# Substitutions in a minibinder against a GNAT family acetyltransferase

The surface we are looking at belongs to a GNAT family acetyltransferase from Pseudomonadota. The binder covers a mixture of helices, strands and loops, with acidic, basic and hydrophobic side chains among them.

Here is the target: MKITFVHLTESHFSLLLKWLEEKHVKTWWDPDVHWTDELIFKKYADYVKGYKLAHGTPKPIYPYIICVDEKPIGYIQLYNAHDFLRSKSLQGLPQCLAAFDVLIGEPDFLKRGIGTSAITIFLNQYATSYTHIFVDPESSNVAAIRAYEKAGFQKLGLQPDTNELWMIKQTHT

And here is the starting minibinder, 64 residues long: MKTLEEFVRELKRANRKRRRKLVKELKKQFPGVRLVVVWDEEDSRFVFYVKDGDGRLYLVRIGR

Predicted complex (target, then binder):
Amino acid sequence: MKITFVHLTESHFSLLLKWLEEKHVKTWWDPDVHWTDELIFKKYADYVKGYKLAHGTPKPIYPYIICVDEKPIGYIQLYNAHDFLRSKSLQGLPQCLAAFDVLIGEPDFLKRGIGTSAITIFLNQYATSYTHIFVDPESSNVAAIRAYEKAGFQKLGLQPDTNELWMIKQTHT
Amino acid sequence: MKTLEEFVRELKRANRKRRRKLVKELKKQFPGVRLVVVWDEEDSRFVFYVKDGDGRLYLVRIGR
């Protein structure tokens, strides 16, 4: 099994639509959005160009398709955690901080350790310029939390105003 | 009986199962209330609100 990453292109948008409407993905990735080709393009077309708007200003985002033996099976995106607005301030967290979001879209690739392996390989390849990496899964997403712990993330704490569990990993020891 | 503001506060903290239950209770007590998804052009993201019968929006969640 060989895990590789391909930068997002518009030709992947039909796969994103399929995956974002899969029950196991949709539960955690904007469950109240009813995705269409138009909405996929609206959100992800700028990502193909390497940016996402933050308060009207383009900021870098690095979107990749996760491949196993050259088969597209998921999606991962990396960005500077401080570039994009959140419901809770990241004040007090490291300045040189990456964040990422990941999904395994193809159901046959669930529960095989592929998520943990993909996260580990991806961060070692693409997040080397950051001192720390941050994730904030919903506290009820036990599978994601376990995958992040296996990838070396440690719990920082449950956010009392939301259902988010903050987790962090040091990139260099 | 919960106020609308108390429902919004609980919705912010709710997991998926509790959110479904809270939404049912909210709509029962406040029949004119809706859950709405808005595209934020400046931040290129979906934002999730409770909208009351007067059209007032209460932030619940910011999307990815």

Every structure and every effect on binding here is computed, not measured.

At the start, the binder's Phe46 rests on target Val33, Trp35 and Leu39, and its Trp39 lies against target Lys42 and Lys43. Binder Arg19 and Arg61 form salt bridges with target Asp32, and binder Arg64 with target Asp101 and Asp136. Binder residues 42 to 44 hydrogen-bond to the target between Lys52 and Gly56. Each mutant is built on the best design so far and compared with it.

1. We begin with E42M: no predicted change from the starting design. This loop residue bonds backbone to backbone with target His55 and Gly56, and methionine does the same, which may be why the swap matters little. We keep Glu42.

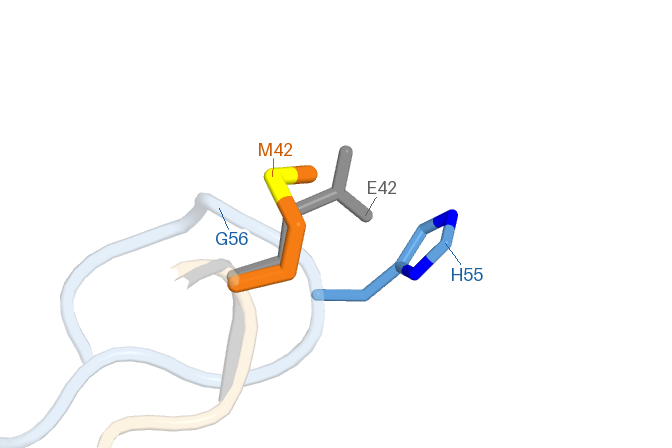
E42M beside target His55 and Gly56, with the old side chain gray, the new one orange and target residues blue. The close-ups each come from a single predicted structure, whose polar contacts are dashed; the text follows the consensus of the predictions, so the two can differ.

2. It seems from the prediction that R13K with R16L is favorable to binding. In the binder's first helix, Arg13 only grazes the target, whereas Lys13 settles against target Asp161 and Thr162. In the second helix, Leu16 keeps arginine's contact with target Thr27 and adds Pro31, a natural nonpolar partner. Either substitution could be responsible, and both go forward.

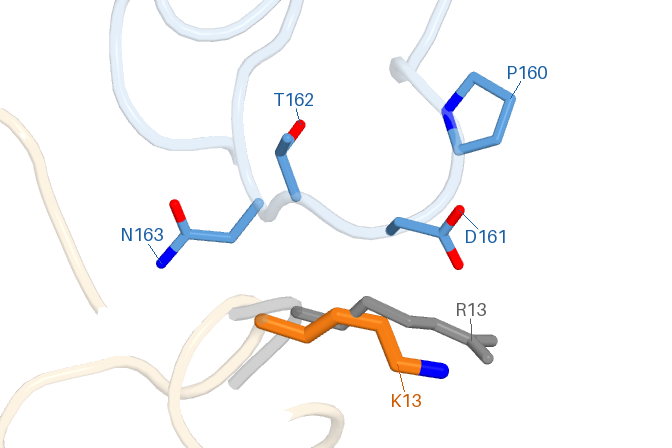
R13K beside target Pro160, Asp161, Thr162 and Asn163.

3. Within the binder, K12R with F46L leaves predicted affinity about the same. Position 12, in the first helix, stays at the fringe of the interface. On the second strand, Leu46 still reaches target Val33, Trp35 and Leu39. Elsewhere, binder Arg64 gains contacts while binder Val37 leaves target Asp32. Neither substitution is kept.

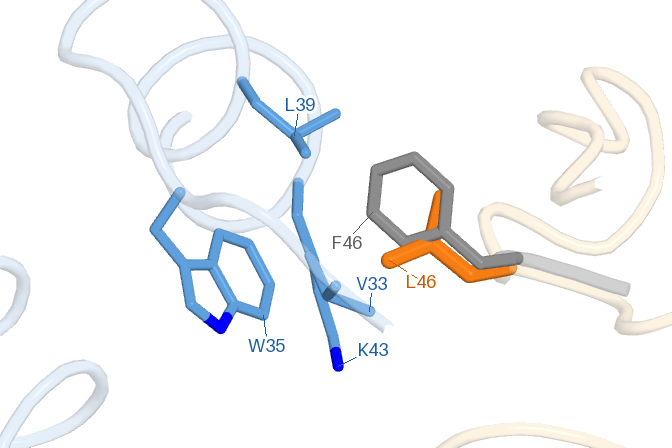
F46L among target Val33, Trp35, Leu39 and Lys43.

4. Following G63S, the binder is predicted to bind more strongly. Like glycine, serine hardly touches the target from this loop, but neighboring Arg64 gains a backbone hydrogen bond to target Asp30. Perhaps the less flexible serine steadies the binder's tail. Ser63 stays.

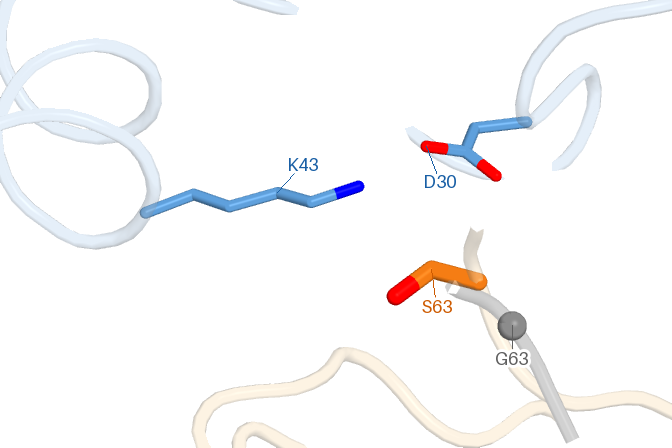
G63S near target Asp30 and Lys43.

5. Next is N15L: a large predicted regression from the best design so far. The loop residue Asn15 only brushes target Glu138, Ser140 and Asn163. With leucine, the binder cannot be placed reliably, so we have no new contacts to explain the loss. Asparagine may support the turn between the binder's helices, and we keep it.

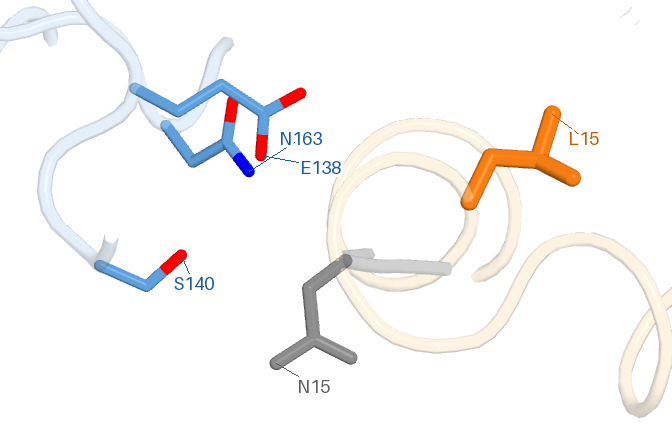
N15L laid onto the earlier design's pose, near target Glu138, Ser140 and Asn163.

6. V37R appears strongly unfavorable to modelled binding. Val37, on the binder's first strand, sits against target Asp32. Arginine keeps that contact, bonds to that residue's backbone and reaches target Val33. However, binder Asp43 and Ser44 lose their backbone hydrogen bonds to target Lys52, and binder Phe46 leaves target Lys43. The longer side chain may shift the whole fit, and Val37 stays.

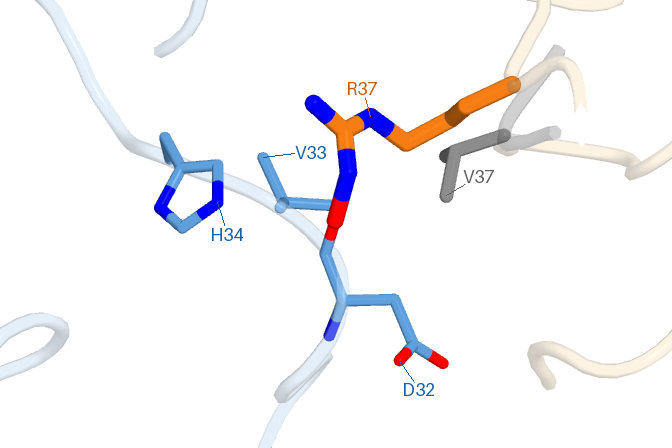
V37R beside target Asp32, Val33 and His34.

7. Together, L16F and D43E do not appreciably alter predicted affinity. Binder Phe16 touches target Thr27 but gives up Pro31. In the binder's loop, Glu43 keeps aspartate's hydrogen bonds and adds packing against target Ala54 and His55. A loss and a gain may cancel, and we take neither substitution.

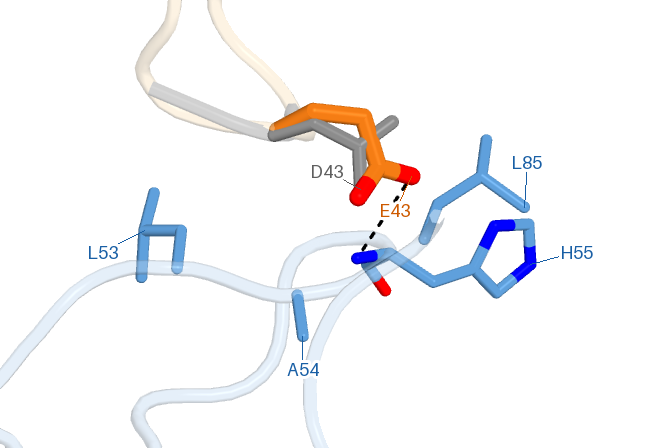
D43E beside target Leu53, Ala54, His55 and Leu85.

8. After R19F, the binder is expected to bind far more weakly. Arg19, in its second helix, forms a salt bridge with target Asp32, which the uncharged ring scarcely reaches. Binder Val37 and Phe46 also lose some packing. That charge pair looks like an anchor, and Arg19 remains.

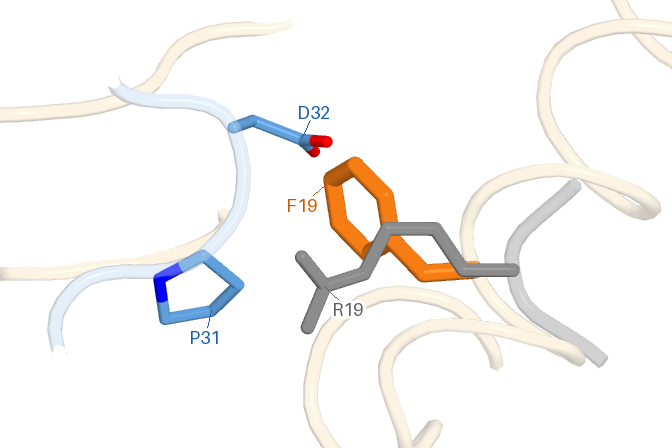
R19F near target Pro31 and Asp32.

9. Now N15T with F48H: a predicted step down from the best design so far. Binder Thr15 makes closer contact with target Ser140. On the second strand, His48 lies against target Asp32, as phenylalanine does, and adds a hydrogen bond to it. Yet binder Arg64 loses its backbone bond to target Asp30. We cannot separate the substitutions' effects, and both are dropped.

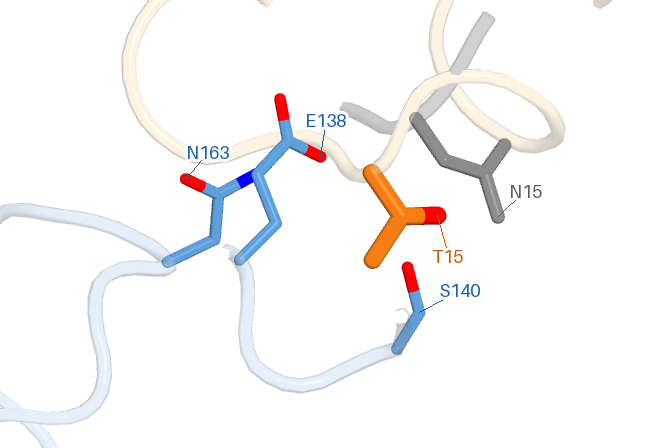
N15T near target Glu138, Ser140 and Asn163.

10. It seems that S44E with R64H is unfavorable to predicted binding. At the binder's end, histidine loses arginine's salt bridges to target Asp101 and Asp136, along with its contacts to Trp28 and Trp29. On the second strand, Glu44 trades serine's backbone bond to target Lys52 for contact with Leu53, and brings negative charge near target Asp46. Lost attraction and new repulsion could both contribute, and neither substitution stays.

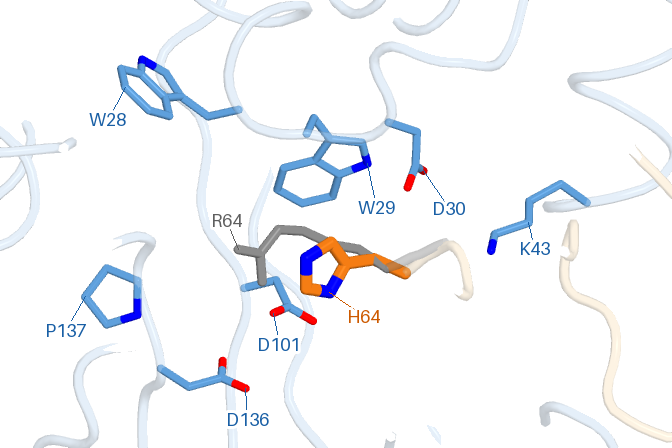
R64H with target Trp28, Trp29, Asp30, Lys43, Asp101 and Asp136.

11. On its own, F46L decreases the binder's computed affinity. Leucine keeps the hydrophobic contacts with target Val33, Trp35 and Leu39 but misses Lys43, which the larger ring reaches. Mutant 3 tolerates this substitution, but it carries K12R and lacks Ser63, so the cost apparently depends on context. We keep Phe46.

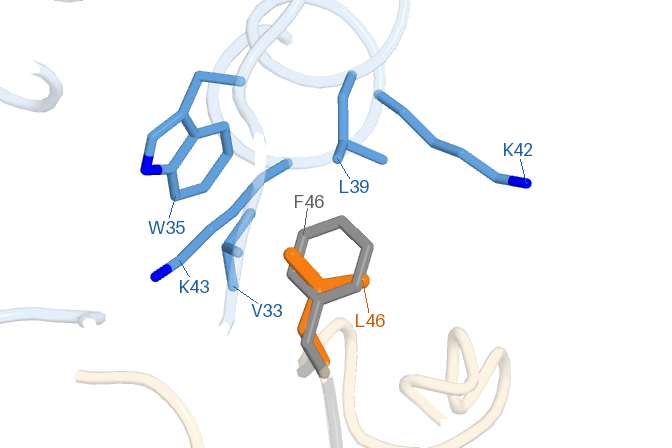
F46L among target Val33, Trp35, Leu39, Lys42 and Lys43.

12. Following K13Y and W39Y, predicted binding is much weaker. Binder Tyr13 adds hydrogen bonds to the backbone of target Asp161 and Thr162. On the first strand, Tyr39 bonds to the backbone of target Lys42 but loses tryptophan's packing against Lys43. The binder's backbone bonds to target Lys52 also disappear. Losing the broad indole ring may matter, though either substitution could be at fault. Both are discarded.

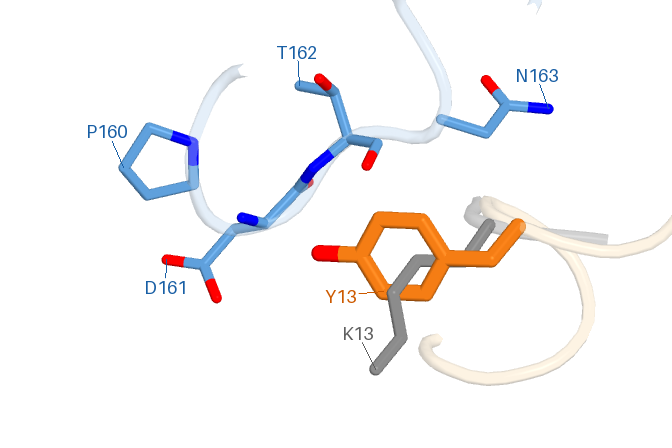
K13Y beside target Pro160, Asp161, Thr162 and Asn163.

13. Here is F46Y with R61E: a predicted regression from the best design so far. Binder Tyr46 preserves the ring's packing and bonds to the backbone of target Leu39. Arg61, on the binder's third strand, by now pairs with target Glu138, whereas glutamate puts negative charge near both Glu138 and Asp32. Repulsion is the likelier cause, though it is not tested alone. We keep neither.

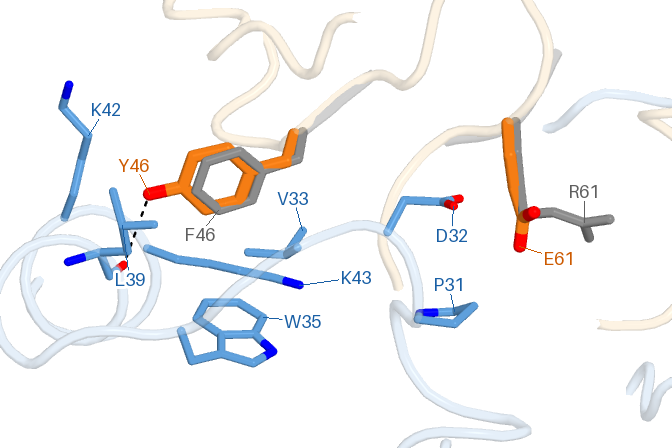
F46Y and R61E with target Asp32, Val33, Trp35, Leu39 and Lys43.

14. E41Q with D43E appears inconsequential for modelled binding. Loop position 41 just skims target Leu53 either way. Binder Glu43 adds contacts with target Ala54, His55 and Leu85, but as in mutant 7, the extra contacts bring no evident benefit. The design is unchanged.

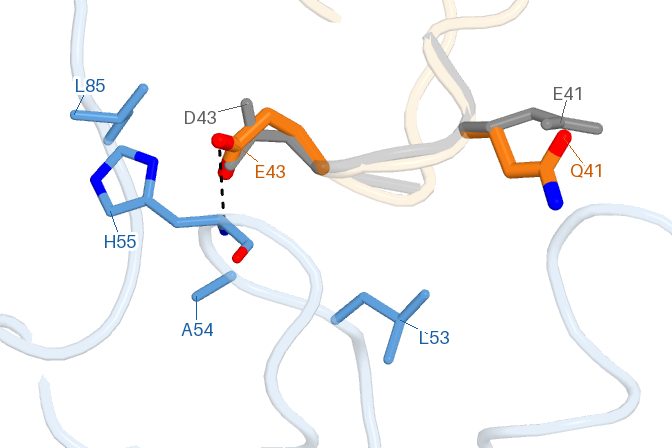
D43E and E41Q beside target Leu53, Ala54, His55 and Leu85.

15. Within the binder, E41L with R64I lowers predicted affinity. Position 41 remains peripheral. Ile64 finds target Tyr79 but cannot form arginine's salt bridges to target Asp101 and Asp136. Together with mutant 10, this suggests that the positive charge matters. Both substitutions are set aside.

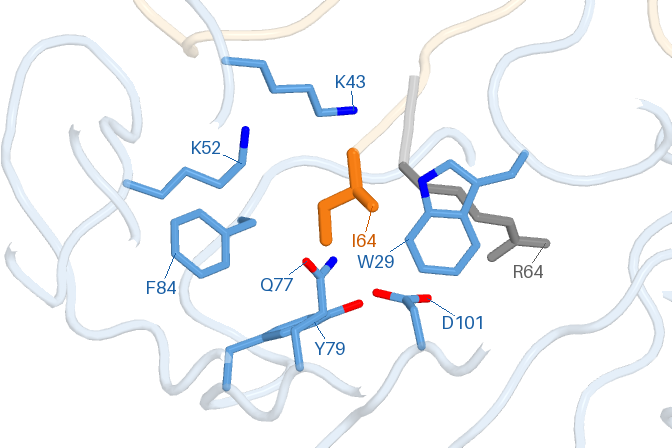
R64I with target Trp29, Lys43, Tyr79 and Asp101.

16. With D43N and F48L, the binder is predicted to hold the target more strongly. Its Asn43 keeps the bond to the backbone of target His55, loses the one to Lys52 and meets Leu85, while binder Ser44 now bonds to the backbone of target Leu53. Binder Leu48 rests on target Asp32 just as phenylalanine does. These contacts do not clearly explain the gain, and both substitutions go forward.

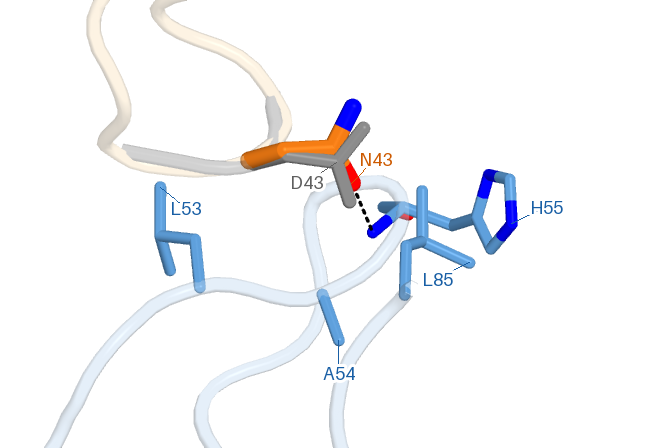
D43N beside target Leu53, Ala54, His55 and Leu85.

That gives us the best design overall, carrying R13K, R16L, D43N, F48L and G63S. It is predicted to bind far better than the start, and its interface is modelled with confidence.

Here is its sequence: MKTLEEFVRELKKANLKRRRKLVKELKKQFPGVRLVVVWDEENSRFVLYVKDGDGRLYLVRISR

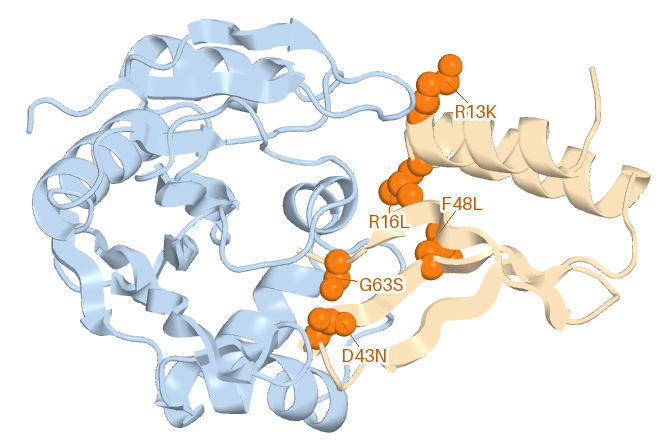
The whole final complex, with the target pale blue, the binder pale orange and side chains that differ from the start as orange spheres.

So what does this target want from a binder? The predictions favor arginines facing its acidic residues: binder Arg19 at target Asp32, binder Arg61 at target Glu138, and binder Arg64 at target Asp101 and Asp136. The case is clearest for Arg19, the only one changed alone. They also favor aromatic packing, with binder Phe46 on target Val33, Trp35, Leu39 and Lys43, and probably binder Trp39 across target Lys42 and Lys43.

Around that core, the favored binder pairs Lys13 with Leu16 and Asn43 with Leu48, and has serine at 63. Its position 42 bonds through the backbone and accepts glutamate or methionine.

The predictions argue against leucine at binder position 15, arginine at 37, a smaller side chain at 46 in this background, and probably negative charge at 44 or 61. Finally, be wary of adding hydrogen bonds for their own sake, because several mutants gain them and are still predicted to bind more weakly.